# Fitting an antibody to a Chironomus SCP2 domain

The binder covers a patch made of a short strand, nearby loops and parts of the flanking helices, where nonpolar side chains lie among charged ones. The target is an SCP2 domain-containing protein from Chironomus, and the binder is an antibody Fv.

Target sequence: MGLISEAEAFPKIQARLDKVDPNNQKVVHVFKLKIQQNGAIVKTMMLDLVKIKFYEGDEEAECTLVLDDALLNDIVFKRTDGMEELKDGRLVVEGNVELLMKLKEALSGPPPS

Starting design: VH: QVQLVQSGAEVKKPGASVKVSCKASGYTFTSYLMHWVRQAPGQGLEWIGKILPGDGRTHFNQKFEDRATLTVDRSTSTVYMELSSLRSEDTAVYYCAKFGNTAKDYWGQGTTVTVSS VL: DIQMTQSPSSLSASVGDRVTITCRTSGNILVFLAWYQQKPGKAPKLLIYNANRLADAVPSRFSGSGSGTDYTLTISSLQPEDFATYYCQHLYSPPYTFGGGTKVEIK

Structure prediction before any mutation:
């Protein structure tokens, strides 16, 4: 424990994954989150939407997001728009950006029941 | 080290088909998009399409959608690009490539396809 | 489809010159633009990704800027090995179109 997002954002991400219906899943891809503090990566998380799991790891992914701990928290709790943070350089995306847009659309609605 | 090795040069007549291979090594083949790009003599770069080898999903530039096919052989880590109903304007160097919003790109050596009567 | 208008189509410059190449897009691509260098008979080589991030092993004299629809590649002090053709490409959504290219020639 040492990250704000670990205490706050991670449980919310997990709760949303727990409600995913694998038979009606719009985004079936693997994402990686590289979480920074003071400019250094301090934790890497896998958001695996093929296996529907969120866990610490550094596996290969088609889309990787690099951002500060506080920013991850702000995005998950909808205190800022991730697209504005891209333009400002606080969010860095590597890989297949099309997947990020699909993920954003999937997260804009209510969690699946 | 990542390596993309393509099949050799082809000479074809109009109306024929060509199938170019791209063998990948040095990375997890099934996890990353493979792109195809061509360049006619003295011309710019033209994106043809992409495939995700893990599940075989493809997307093509609409210009090629009716004539281009991308397939994979996962056991040999090889992508194949087939272009049918060839015309003289399809004469080009064809590249496979691994790129996309990252600090490194990898390109095959290119395959020259010549279409002439 | 997003069209890429690259200018100039060619330019002549001397070693040591500052060179600027522009790429304008027909739609907003946020920051998802790459710049490539290509020499005759060779595959393209990535210089810049995400508009302003330097690719691996690329000299710091290369830089990129822009967001939205207007992007610029700058070479701060042209070297003999920089005489080549340069292409922009967007990677926002398929088709991933390229600009028409800019040939940088010796004056």

All structures and binding outcomes here are computational estimates, and none has been measured. H: and L: mark the antibody's heavy and light chains, each numbered sequentially rather than by an antibody scheme. Unprefixed residues belong to the target. Each variant is made from the best design so far and compared with it, and a mutation carries forward only where stated.

## Around the V93–V97 stretch

Problem: H:L33 rests against N96. What does H:L33→F do?

Solution: It is predicted to impair binding severely. No reliable bound arrangement emerges, perhaps because the rigid ring needs more room than leucine.

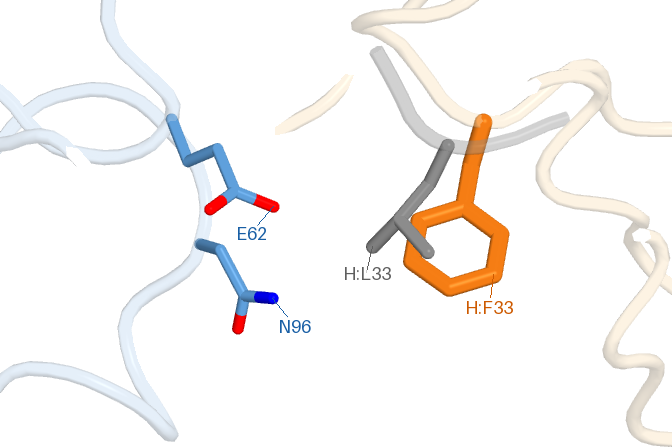
H:L33→F near E62 and N96, with the old side chain gray, the new one orange and target residues blue. The close-ups each come from a single predicted structure, whose polar contacts are dashed; only those that persist from model to model count as bonds in the text.

Problem: L:F32 packs against L86, V93 and V97. How does L:F32→D fare?

Solution: The variant is expected to be a far weaker binder and cannot be placed with confidence. A small, charged carboxylate is probably a poor partner for three hydrophobic side chains.

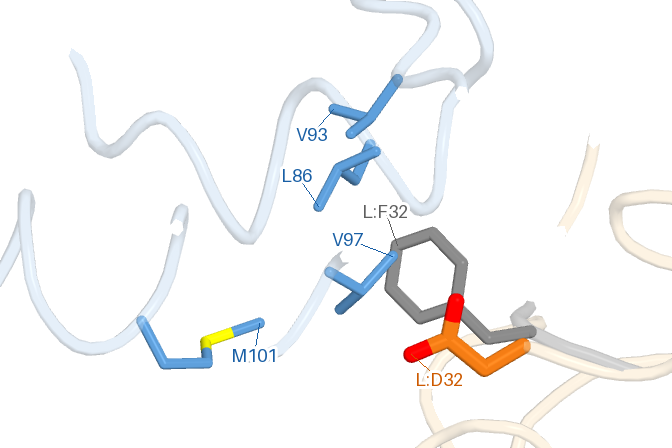
L:F32→D overlaid on the earlier pose, beside L86, V93, V97 and M101.

Problem: H:N101 touches E94 and G95, and hydrogen-bonds to the G95 backbone through both its own backbone and its side chain. What follows from H:N101→I?

Solution: The mutation is predicted to diminish binding sharply, leaving the complex uncertain. Isoleucine is branched and has no polar group, so it likely fits badly against exposed backbone.

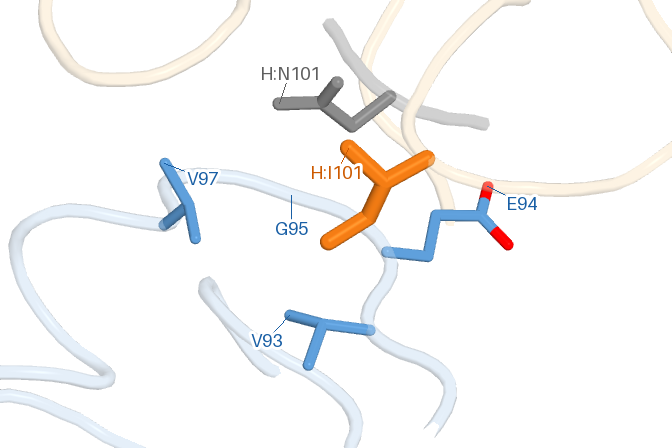
H:N101→I with V93, E94, G95 and V97.

## The light chain and the helices

Problem: L:P94 lies against E98. What is the effect of L:P94→S?

Solution: It is predicted to boost binding greatly and is carried forward. The serine backbone hydrogen-bonds to E98, and L:S93 and L:Y96 now pack against that glutamate too. Proline lacks a backbone NH, so supplying one plausibly explains the gain.

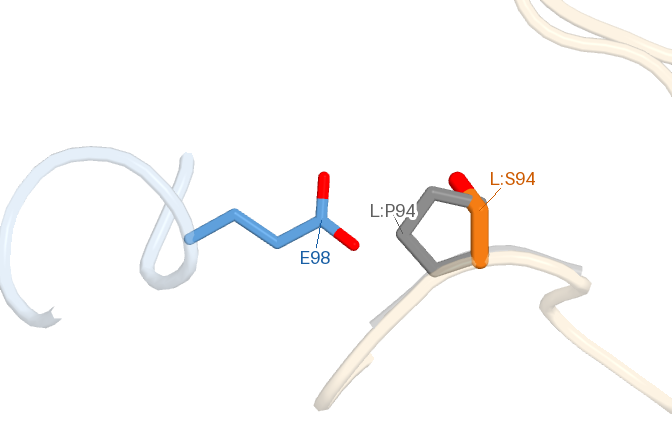
L:P94→S beside E98.

Problem: L:L91 only grazes V97. Does L:L91→V matter?

Solution: Predicted binding is essentially unchanged, and leucine stays. Valine also grazes V97. H:N101 trades its E94 contact and side-chain bond to G95 for a V97 contact and a bond to the V93 backbone, while L:S93 leaves E98. These shifts may roughly cancel.

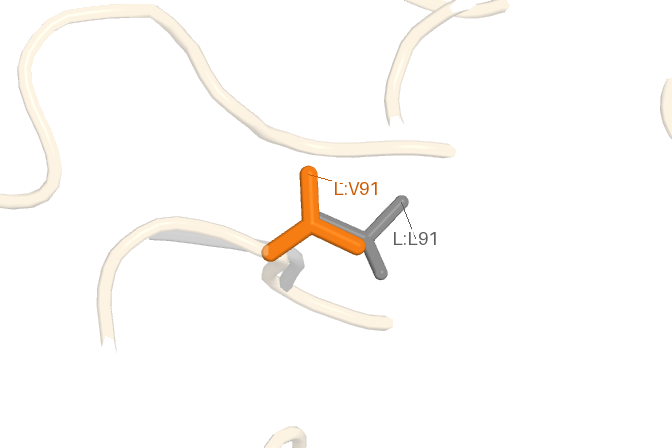
L:L91→V, with no target residue near enough to draw.

Problem: L:V31 lightly brushes L86 and K87. What happens with L:V31→M?

Solution: A much weaker binder is expected. Methionine does pack against K87, so contacts alone do not explain the loss. The longer side chain may crowd the site.

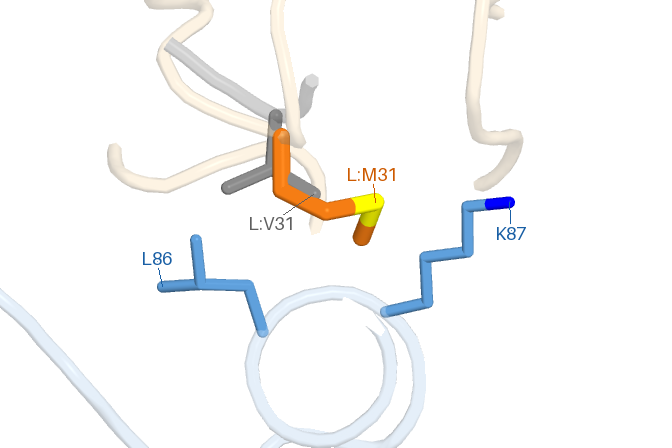
L:V31→M beside L86 and K87.

Problem: L:Y96 packs against E98 and hydrogen-bonds to it. How does L:Y96→L compare?

Solution: It is predicted to impair binding. Leucine makes no lasting target contact, and H:N101 and L:S93 shift as they do with L:L91→V. Those shifts appear harmless there, so losing tyrosine's reach and hydroxyl is the likelier cause.

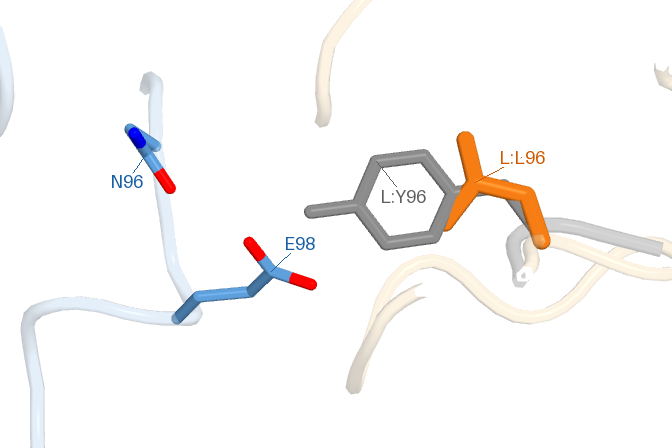
L:Y96→L near N96 and E98.

## The target's loops and nearby helices

Problem: H:N101 still touches E94 and bonds to the G95 backbone. What about H:N101→H?

Solution: This is predicted to diminish binding drastically, and no dependable complex forms in the model. Histidine can hydrogen-bond, so this result and the isoleucine one suggest that asparagine's compact shape matters as well as its polarity.

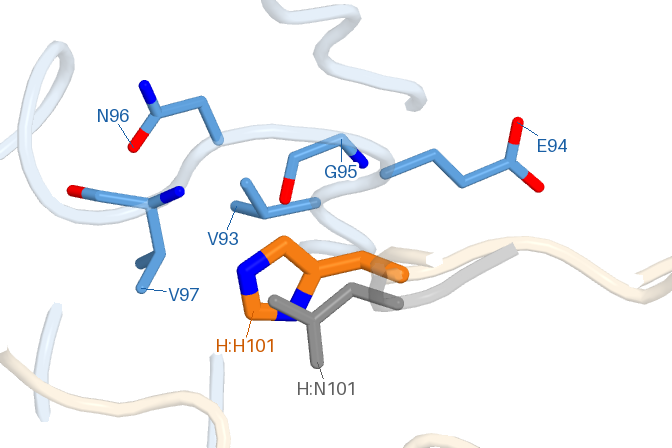
H:N101→H overlaid on the earlier pose, along V93 to V97.

Problem: H:G100 makes a backbone-to-backbone hydrogen bond with G95. What does H:G100→R change?

Solution: The variant is expected to bind far more weakly. Arginine merely packs against G95, and H:N101 loses its E94 contact and side-chain bond to G95. Despite the glutamates nearby, no salt bridge forms, and the bulk probably disturbs the close approach of the two backbones.

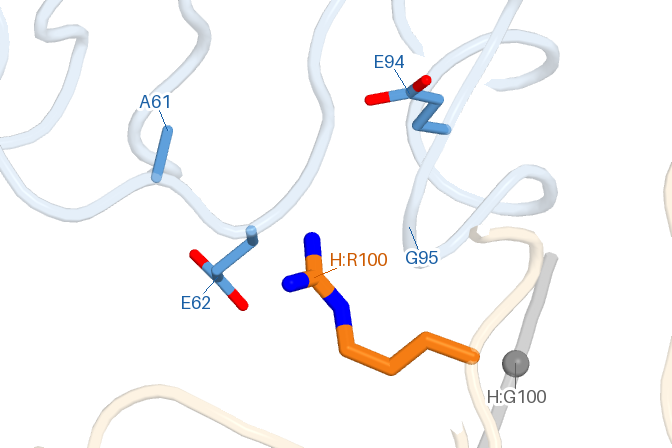
H:G100→R among A61, E62, E94 and G95.

Problem: L:L30 makes only glancing contact with M83, L86, K87 and M101. How does L:L30→Y fare?

Solution: A stronger binder is expected, and tyrosine is kept. It packs against M83 and L86, likely because its broad ring reaches nonpolar surface that leucine only skims.

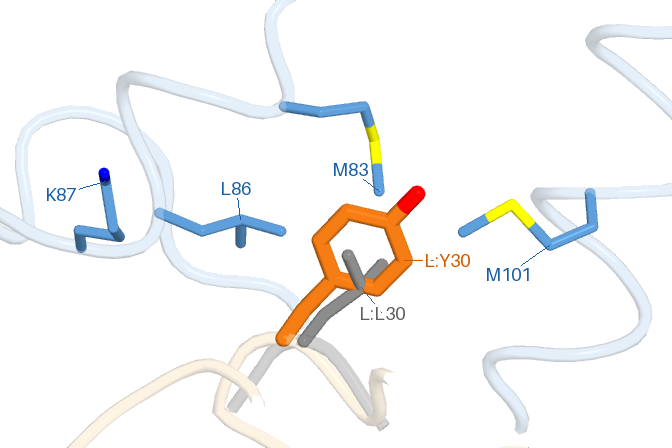
L:L30→Y with M83, L86, K87 and M101.

Problem: L:S94 now hydrogen-bonds to E98 through both backbone and side chain. What does L:S94→P do in this setting?

Solution: Restoring proline is predicted to impair binding. Simple packing replaces both bonds, and L:S93 and L:Y96 stop packing against E98. This supports the idea that the glutamate favors a hydrogen-bond donor here.

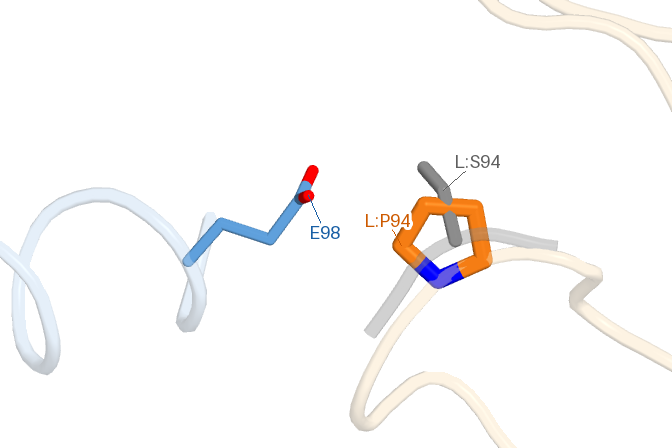
L:S94→P beside E98.

Problem: H:L52 scarcely reaches E62. What comes of H:L52→H?

Solution: It is predicted to improve binding and joins the best design so far. Histidine packs against E62 and hydrogen-bonds to it, which leucine cannot do. That apparently outweighs losing the bond from H:G100 to G95 and the contact between L:S93 and E98.

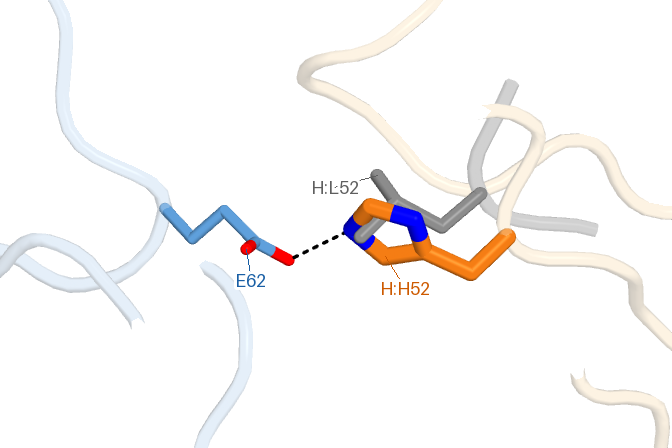
H:L52→H beside E62.

## The strand and its flanks

Problem: The framework residue L:Y49 just brushes E94. What is the result of L:Y49→K?

Solution: The mutation is predicted to impair binding greatly, and the model finds no trustworthy placement despite the complementary charge. So slight a contact does not explain this, though the ring may support neighboring loops.

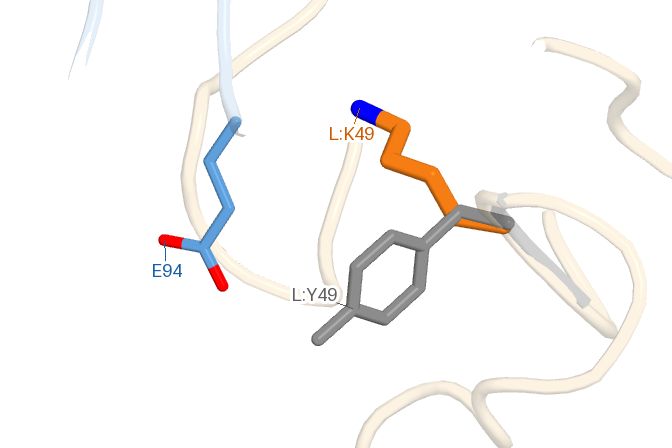
L:Y49→K overlaid on the earlier pose, near E94.

Problem: L:V31 now packs against L86. How does L:V31→E compare?

Solution: Expect a far weaker binder, with no well-defined complex. K87 is close, but glutamate would also put charge against L86. Both replacements tried here are longer than valine, suggesting that the site prefers a compact, nonpolar side chain.

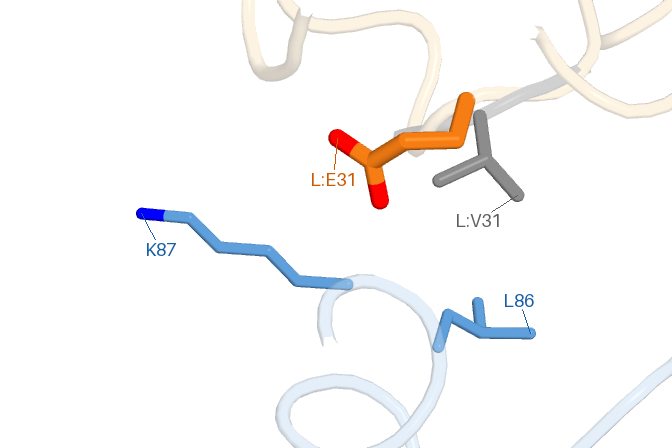
L:V31→E overlaid on the earlier pose, beside L86 and K87.

Problem: L:N50 hydrogen-bonds to the V93 backbone. What does L:N50→V do?

Solution: It is predicted to diminish binding steeply, and the bound arrangement becomes unreliable. Valine's side chain cannot hydrogen-bond, which probably leaves a polar group on the strand without a partner.

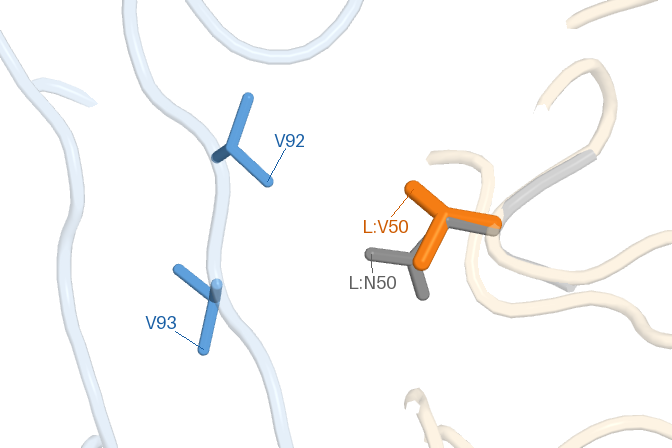
L:N50→V overlaid on the earlier pose, beside V92 and V93.

Problem: L:Y92 lies against V97 and M101. What happens with L:Y92→S?

Solution: The variant is expected to be a weaker binder. Serine only skims V97 and E98, and L:S67 loses contact with K87. The ring likely supplies hydrophobic coverage that serine is too small to provide.

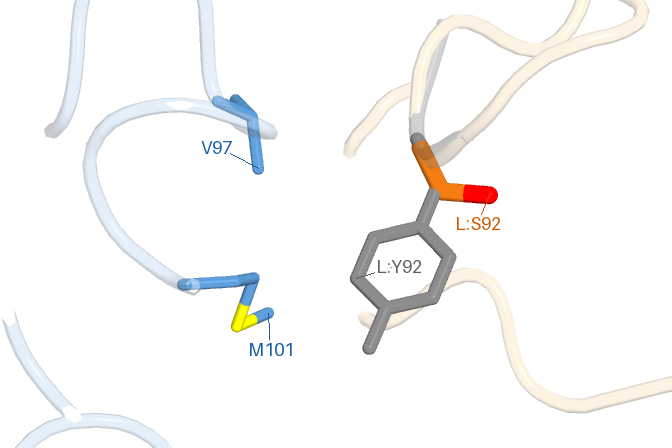
L:Y92→S near V97 and M101.

Problem: H:T102 packs against E94. Does H:T102→S make a difference?

Solution: Predicted binding holds about level, and threonine stays. Serine has no persistent target contact, but H:G100 regains its backbone bond to G95, possibly making up for it.

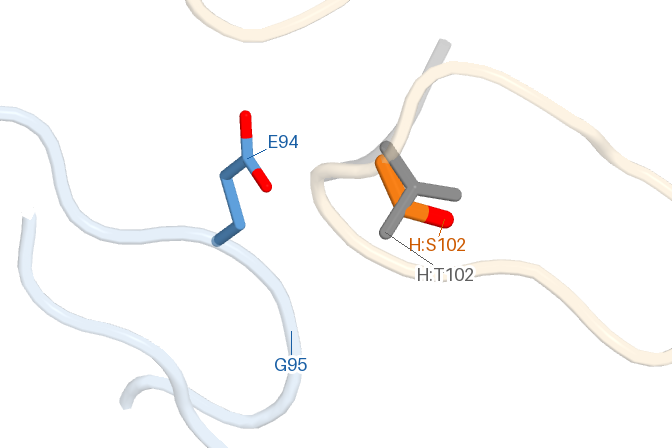
H:T102→S near E94 and G95.

Problem: L:N50 retains its bond to the V93 backbone. What follows from L:N50→Y?

Solution: This is predicted to impair binding severely, with no convincing complex. Tyrosine's hydroxyl sits at the end of a bulky ring, so it probably cannot reproduce asparagine's short-range bond any more than valine can.

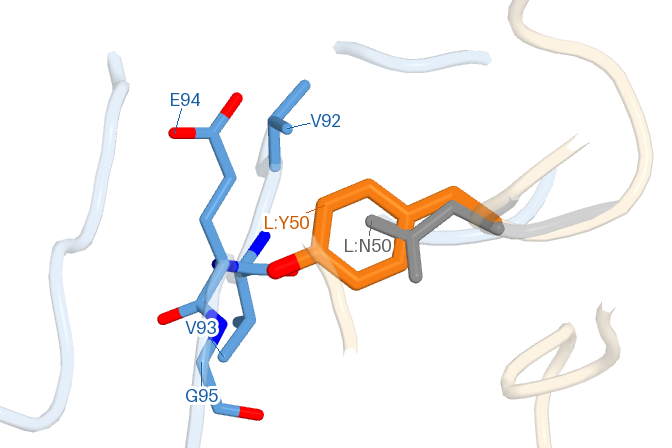
L:N50→Y overlaid on the earlier pose, along V92 to G95.

## What this target wants

The best design overall combines L:P94→S, L:L30→Y and H:L52→H. Its modelled interface is confident, and it is expected to be a much stronger binder than the starting design.

Final design: VH: QVQLVQSGAEVKKPGASVKVSCKASGYTFTSYLMHWVRQAPGQGLEWIGKIHPGDGRTHFNQKFEDRATLTVDRSTSTVYMELSSLRSEDTAVYYCAKFGNTAKDYWGQGTTVTVSS VL: DIQMTQSPSSLSASVGDRVTITCRTSGNIYVFLAWYQQKPGKAPKLLIYNANRLADAVPSRFSGSGSGTDYTLTISSLQPEDFATYYCQHLYSSPYTFGGGTKVEIK

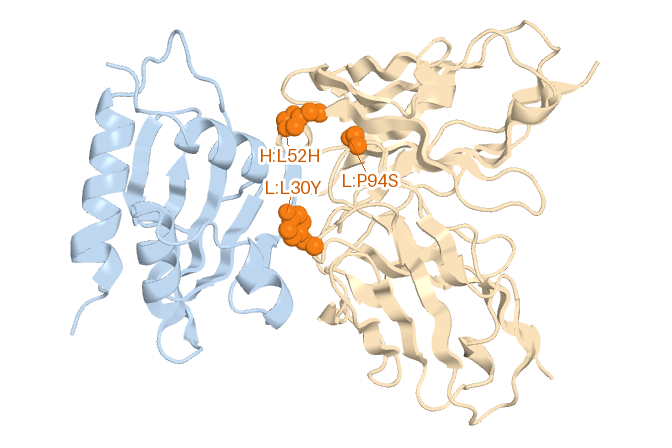
The final complex, with the target pale blue, the binder pale orange and side chains that differ from the start as orange spheres.

The predictions favor aromatic rings over the hydrophobic patch: L:Y30 on M83 and L86, L:F32 on L86, V93 and V97, and L:Y92 on V97 and M101. A compact L:V31 suits the space beside them.

At the glutamates, they favor hydrogen-bond donors, with L:S94 and L:Y96 meeting E98 and H:H52 meeting E62. The salt bridge from H:K50 to E98 and the bonds from H:T28 and H:Y32 to E60 are also present, though untested. The exposed backbone of V93 and G95 is best served by the small amides of L:N50 and H:N101.

The predictions argue against proline at L:94, extra bulk at H:33, H:100 or L:31, and replacing either asparagine with a nonpolar or ring-bearing residue. They also disfavor charge on the hydrophobic patch, or charge added simply because an opposite one lies nearby, as at L:49. Conservative trimming at L:91 or H:102 makes little predicted difference.